The target is head decoration protein, with the sequence MKRDRVEMIVPVDVSADMDAGTILEYDSTNHYYTAYSSGTPVAVLLEDVTAGQSPATAKVLFEGEIDEDDLASTPDEDVKAALRNVGIYVISTTNVNY

The starting design is a minibinder with the sequence SSEERTLAYMQILEAMFWYYIRELEQNGEGDEEEIQEFYNYAEDLEDALEDGDFEGFFELFEEFVEEYYFEELQRKFRQVQRLVERLLQ

A model of the two together, with the target as the first chain:
């Protein structure tokens, strides 16, 4: 987790509340990160954001490991694969921490 | 992959670029000619990103931040440049 963890403060879509752990896609029309729906998962939100005027800035994970339990939703295998392509590795603490 | 990670970093720079130039325009900073030049840079950056022209993207971004002295964009650029250099060796 050290050495390869990259977190950055970047513009995000705050048209609605987002919880920390939300998987994000890049909106190439509006040039901010928004909740993954139909695009490519590329990042994970690291702090709660409250709805307001888009965009605002928030801390986002771009590389590193993240506990599946910290994600706001359960990713399927395609989502996990897309995150791996950009260096984000979804891990399970159930097998490690217990 | 290295290419997908590099693209992801270019998207960060593009997002920050648009964020700052939109803020400048909203605050009434810069004259009309400067704002148009900033949007011209933004379009050229998007073209490079769509083409996968990583070198062109970074050269253009560097040219912009050195010409217009955007200290925060320059810091972000240098941070991303180091990360990409790590990937590409």
């Amino acid at each position: 987790m050290k050495r390869d963890r990259v977190e950055m403060i970047v513009p995000v879509d705050v048209s609605a509340d987002m919880d920390a752990g939300t998987i994000l896609e890049y909106d190439s029309t509006n040039h901010y990160y928004t909740a993954y729906s139909s695009g490519t998962p590329v990042a994970v939100l690291l702090e709660d954001v409250t709805a307001g005027q888009s965009p605002a800035t928030a801390k986002v994970l771009f590389e590193g490991e993240i506990d599946e339990d910290d994600l706001a939703s359960t990713p399927d295998e395609d989502v996990k694969a897309a995150l791996r392509n950009v260096g984000i590795y979804v891990i399970s603490t159930t097998n490690v921490n217990y | 992959s290295s290419e997908e990670r590099t693209l992801a970093y270019m998207q960060i720079l593009e997002a920050m670029f648009w964020y700052y130039i939109r803020e400048l325009e909203q605050n009434g900073e810069g004259d009309e000619e400067e704002i148009q030049e900033f949007y011209n840079y933004a379009e050229d950056l998007e073209d490079a990103l769509e083409d996968g022209d990583f070198e062109g993207f970074f050269e253009l971004f560097e040219e912009f931040v050195e010409e217009y002295y955007f200290e925060e964009l320059q810091r972000k650029f240098r941070q991303v440049q180091r990360l990409v250099e790590r990937l590409l060796q």

All structures and binding effects described here are computed, and only experiments could confirm them.

The first step gives the binder phenylalanine in place of Arg5, tyrosine in place of Arg22, phenylalanine in place of Glu46 and serine in place of Gln79. Predicted binding is far weaker, and the variant cannot be placed reliably on the target. In the parent, Arg5 hydrogen-bonds to target Tyr89, Arg22 and Glu46 bond to target His31, and Gln79 rests against target Met8. Trading charged groups for aromatic rings plausibly undoes that polar recognition.

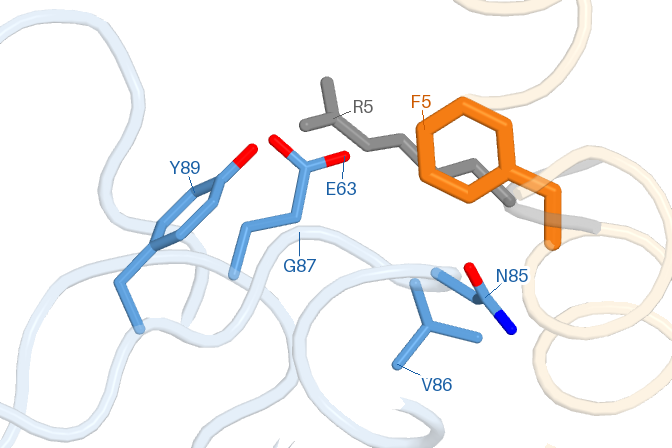
Phenylalanine in place of Arg5, laid onto the parent's pose near target Glu63, Val86 and Tyr89, with the old side chain gray, the new one orange and target residues blue. Throughout, dashed lines are the polar contacts of just the one model drawn; the text goes by what most predictions agree on, which may be fewer bonds.

Next come tryptophan in place of Ile12 and serine in place of Trp18, both in the binder's first helix. The variant scores level with the parent. Trp12 keeps the hydrophobic contacts with target Met8 and Phe62, reaches target Val10 and bonds to the backbone of target Ile9. Ser18 hydrogen-bonds to target His31, while binder Arg22 stops doing so. Gains and losses may cancel, and the parent stays.

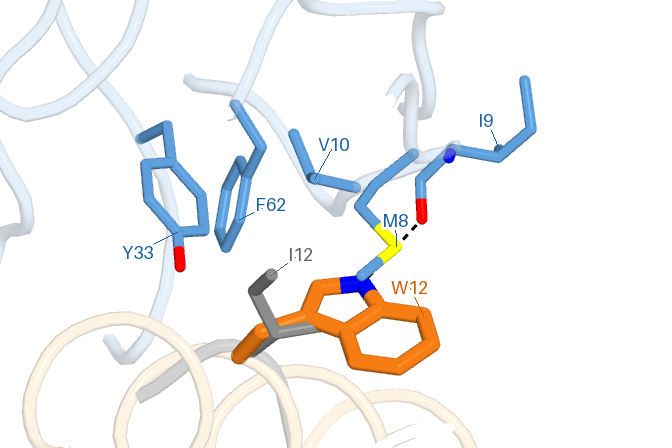
Tryptophan in place of Ile12, beside target Met8, Ile9, Val10 and Phe62.

With arginine in place of Glu4, asparagine in place of Ala15, valine in place of Leu83 and leucine in place of Arg86, the design is far inferior by the score. The shorter Val83 no longer reaches target Val6, and uncharged Leu86 forfeits salt bridges to target Asp4 and Glu63. Asn15 leaves target Pro11 for Tyr26 and His31, and several hydrogen bonds along the first helix disappear. Any of these losses could contribute.

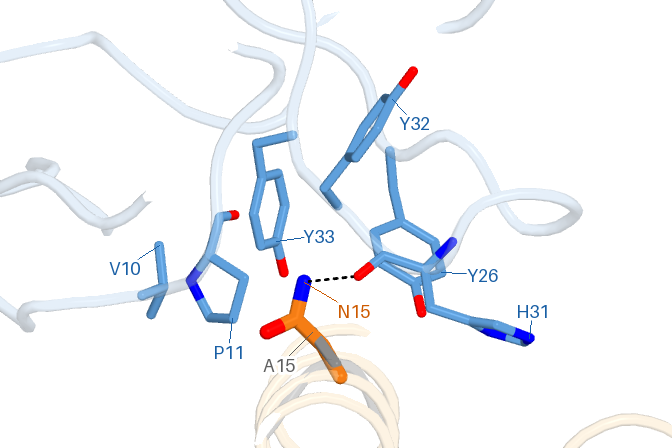
Asparagine in place of Ala15, among target Pro11, Tyr26 and His31.

Valine in place of Ile12, together with glutamine in place of Glu72, gives higher predicted affinity. Val12 touches target Val10 as well as Met8 and Phe62, and keeps the backbone hydrogen bond to target Tyr33. Binder Tyr9 also gains contact with target Val6. Position 72 has no lasting target contact either way, so a better fit at 12 is the likelier explanation, though unproven. This variant becomes the parent.

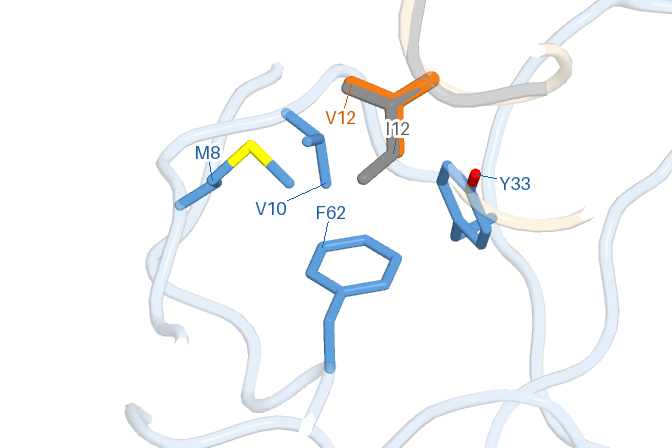
Valine in place of Ile12, with target Met8, Val10, Tyr33 and Phe62.

The following step brings valine in place of Tyr9, tyrosine in place of Gln11, histidine in place of Trp18 and phenylalanine in place of Lys76. It scores far below the parent. Tyr9 lies across target Val6, Met8 and Glu63, whereas the small Val9 engages none of them. Tyr11 and His18 keep their partners, target Tyr26 and His31, and Phe76 meets target Met8, but binder Val12 loses target Met8 and Val10. Thinner hydrophobic packing is a reasonable suspect.

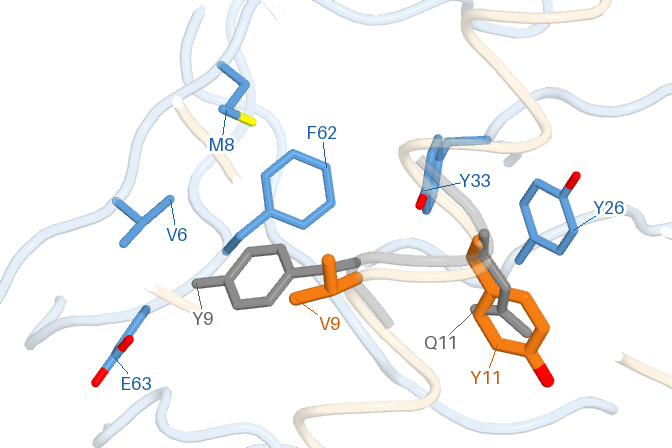
Valine in place of Tyr9 and tyrosine in place of Gln11, near target Val6, Met8, Tyr26 and Glu63.

Aspartate in place of Met16 and asparagine in place of Lys76 make predicted binding weaker. Met16 sits against target Pro11, which Asp16 only grazes. Asn76, however, touches target Met8 and bonds to the backbone of target Ile9, both of which the parent's lysine merely brushes. The contacts do not settle which mutation is costly.

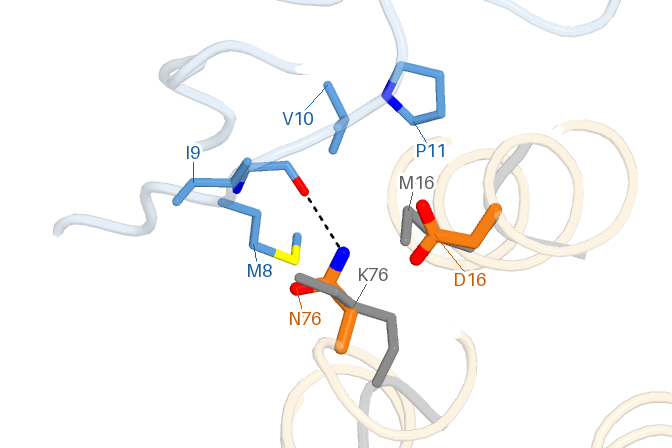
Asparagine in place of Lys76 and aspartate in place of Met16, along target Met8, Ile9, Val10 and Pro11.

When phenylalanine in place of Tyr19 accompanies asparagine in place of Lys76, the variant underperforms in silico by a wide margin. Phe19 retains target Pro11 and Thr57 and adds Pro55 and Ala56, and Asn76 again bonds to target Ile9. The losses lie elsewhere: binder Glu4 leaves target Asn85, and binder Arg5 and Val12 give up their bonds to target Tyr89 and Tyr33. Local gains may come at the price of a less well seated first helix.

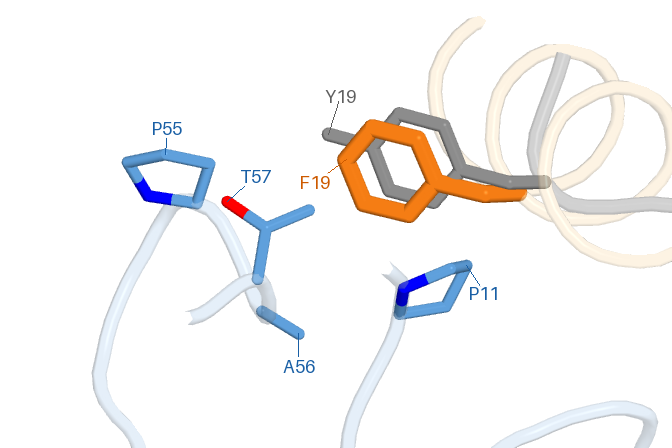
Phenylalanine in place of Tyr19, against target Pro11, Pro55, Ala56 and Thr57.

Another step combines isoleucine in place of Ala15, valine in place of Tyr19, methionine in place of Lys76 and glutamine in place of Val80. Predicted affinity is much lower, and no dependable binding arrangement emerges. In the parent, Ala15 and Tyr19 both meet target Pro11, while Lys76 and Val80 only skim target Met8. Enlarging the alanine while removing the ring could spoil the fit around the proline.

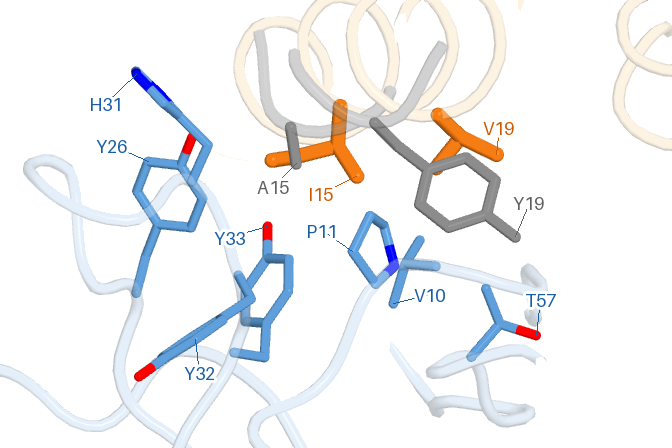
Isoleucine in place of Ala15 and valine in place of Tyr19, around target Pro11, Tyr26 and Thr57.

Alanine in place of Val12, paired with serine in place of Trp18, is far inferior by the score. Ala12 keeps target Phe62 and the backbone bond to target Tyr33, but falls short of target Met8 and Val10. Ser18 still touches target His31. The same serine was tolerated alongside Trp12, which suggests that position 12 needs more than a methyl group, at least when Trp18 is absent.

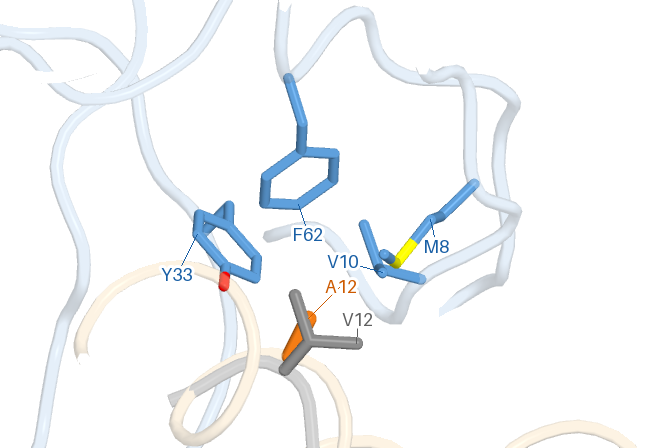
Alanine in place of Val12, facing target Met8, Val10, Tyr33 and Phe62.

At the binder's N-terminus, alanine in place of Ser1 and histidine in place of Glu4 leave predicted binding essentially unchanged. Residue 1 bonds to target Asn85 backbone to backbone, which needs no particular side chain, and His4 leans on the same asparagine as Glu4 does. The parent is retained.

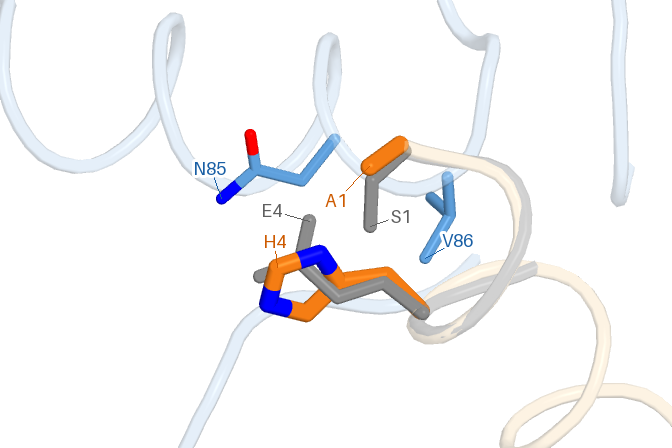
Histidine in place of Glu4 and alanine in place of Ser1, by target Asn85 and Val86.

Lysine in place of Arg5 and leucine in place of Val80 yield a design that scores below the parent. Arg5 forms a salt bridge with target Glu63 and a hydrogen bond with target Tyr89. Lys5 makes neither, bonding instead to the backbone of target Phe62 and Val86. Leu80 reaches target Met8, but binder Val12 loses target Val10. Positive charge alone may not substitute for arginine's longer reach and broad guanidinium group.

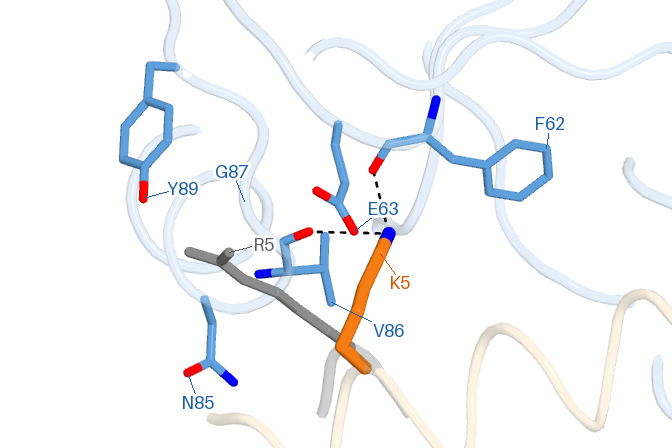
Lysine in place of Arg5, near target Phe62, Glu63, Val86 and Tyr89.

The next variant has leucine in place of Glu4, phenylalanine in place of Tyr9, aspartate in place of Met16 and leucine in place of Ala48. It outperforms the parent in silico and replaces it. Leu4 stays against target Asn85, and nearby binder Ala8 gains target Val86. Phe9 gives up the hydrogen bond to target Glu63 but still covers target Val6 and Met8. Asp16 touches the target only lightly, and Leu48 makes no lasting contact. A more nonpolar start to the first helix may be what helps. Asp16, earlier part of a losing pair, is evidently acceptable here.

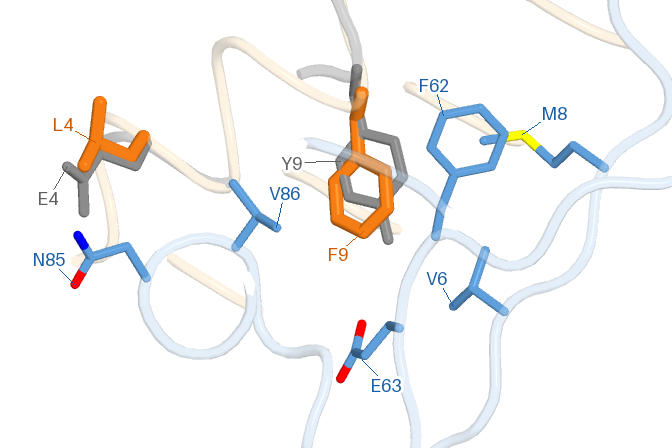
Phenylalanine in place of Tyr9 and leucine in place of Glu4, with target Val6, Met8, Glu63 and Asn85.

Leucine in place of Arg5, isoleucine in place of Tyr19, leucine in place of Arg22 and arginine in place of Leu83 make predicted binding far weaker, and the complex cannot be modelled with confidence. The leucines cannot reproduce the salt bridge to target Glu63 or the hydrogen bonds to target Asn30 and His31. The ring over target Pro11 is also gone, and a charged residue replaces the nonpolar partner of target Val6.

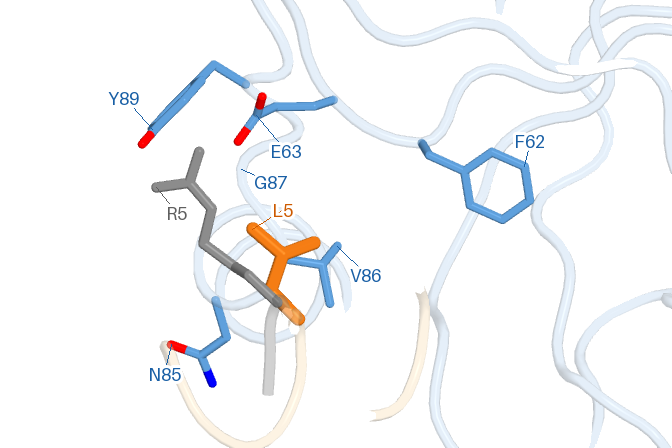
Leucine in place of Arg5, near target Glu63, Val86 and Gly87.

With glutamate back in place of Leu4 and valine in place of Trp18, predicted affinity is lower. The two positions still touch target Asn85 and His31, respectively, but binder Glu14 loses its hydrogen bond to target Tyr26. Valine offers the histidine less surface than tryptophan does, though the restored glutamate could also be responsible.

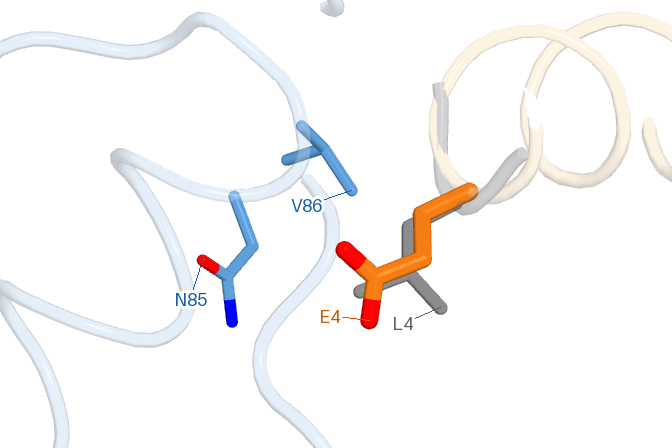
Glutamate in place of Leu4, beside target Asn85 and Val86.

Phenylalanine in place of Tyr19, now with glycine in place of Ala42, scores on a par with the parent, which is kept. Phe19 covers target Pro11, Pro55 and Thr57 just as tyrosine does, and position 42 stays clear of the target. The hydroxyl appears dispensable, so the earlier setback with Phe19 may reflect Asn76 or the different parent.

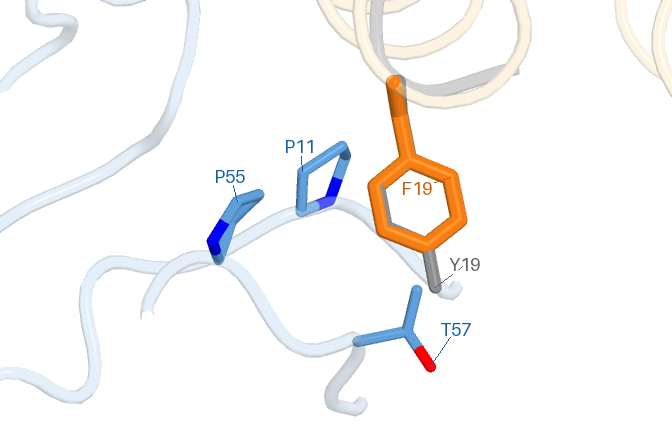
Phenylalanine in place of Tyr19, over target Pro11, Pro55 and Thr57.

A variant with valine in place of Trp18 and isoleucine in place of Leu83 underperforms in silico. Val18 and Ile83 keep their partners, target His31 and Val6, and although binder Ala8 loses target Val86, other contacts form. The contacts explain little, but Val18 has now appeared in both of the latest losing pairs.

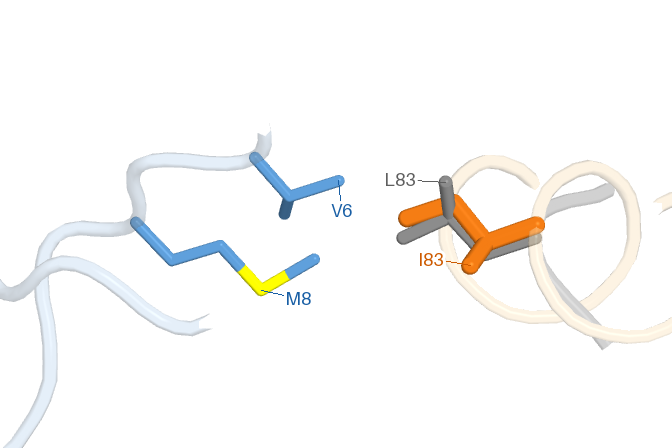
Isoleucine in place of Leu83, near target Val6 and Met8.

Proline in place of Glu14 and tyrosine in place of Leu83 put the score far below the parent's. Pro14 abandons the hydrogen bond to target Tyr26 and the contact with target His31, and its lack of an amide hydrogen may distort the helix. Tyr83 still meets target Val6, but binder Arg86 loses its salt bridge to target Glu63, and binder Val12 its backbone bond to target Tyr33.

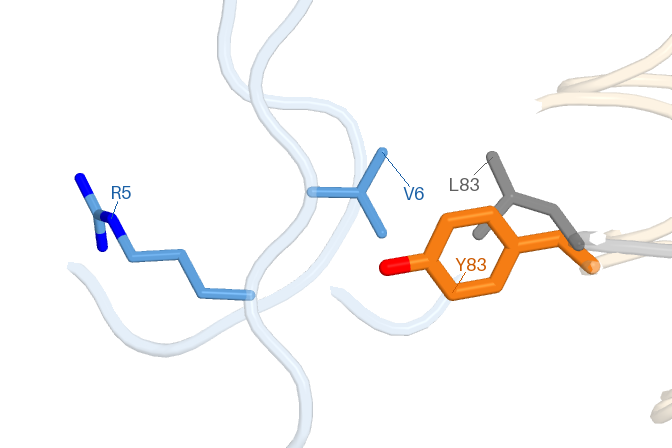
Tyrosine in place of Leu83, next to target Arg5 and Val6.

Aspartate in place of Leu4, serine in place of Ala8, glycine in place of Ala15 and isoleucine in place of Arg86 give much lower predicted affinity. Asp4 and Ser8 stay against target Asn85 and Val86 but make that patch more polar. Gly15 trades packing against target Pro11 and Tyr26 for a backbone bond to that tyrosine, and may loosen the helix. Ile86 cannot pair with target Asp4 or Glu63.

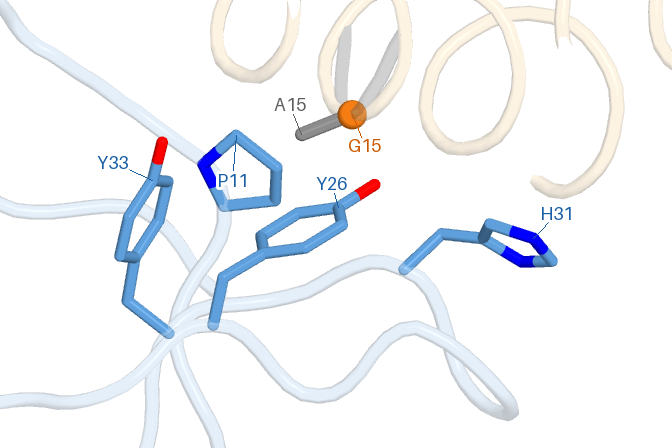
Glycine in place of Ala15, among target Pro11, Tyr26, His31 and Tyr33.

The best design carries Leu4, Phe9, Val12, Asp16, Leu48 and Gln72. It is far superior to the start by the score, and its interface is modelled with confidence. Its sequence is SSELRTLAFMQVLEADFWYYIRELEQNGEGDEEEIQEFYNYAEDLEDLLEDGDFEGFFELFEEFVEEYYFEQLQRKFRQVQRLVERLLQ

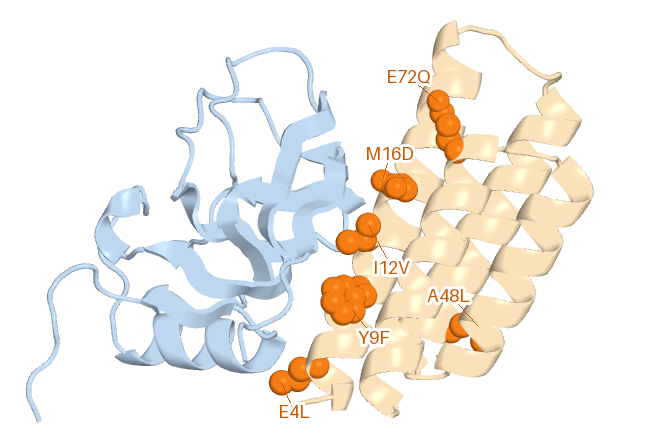
The whole final complex, with the target pale blue, the binder pale orange and side chains that differ from the start as orange spheres.

Because every step changes several residues, the lessons for single positions are inferences. The predictions favor a first helix that lays nonpolar side chains along the target's strands: an aromatic ring at binder position 9 against target Val6 and Met8, valine at 12 against target Met8, Val10 and Phe62, and alanine at 15 with tyrosine or phenylalanine at 19 against target Pro11. Leu4 and Ala8 suit target Asn85 and Val86, Trp18 is the safest partner for target His31, and the fourth helix offers Leu83 to target Val6.

Around this core, the predictions favor arginines at binder positions 5 and 86 facing target Glu63, the latter also pairing with target Asp4, along with Glu14 bonding to target Tyr26 and Arg22 to target Asn30 and His31. They argue against replacing these arginines, shrinking position 12 to alanine, removing the rings at 9 and 19, making position 15 larger or smaller, and putting proline into the first helix.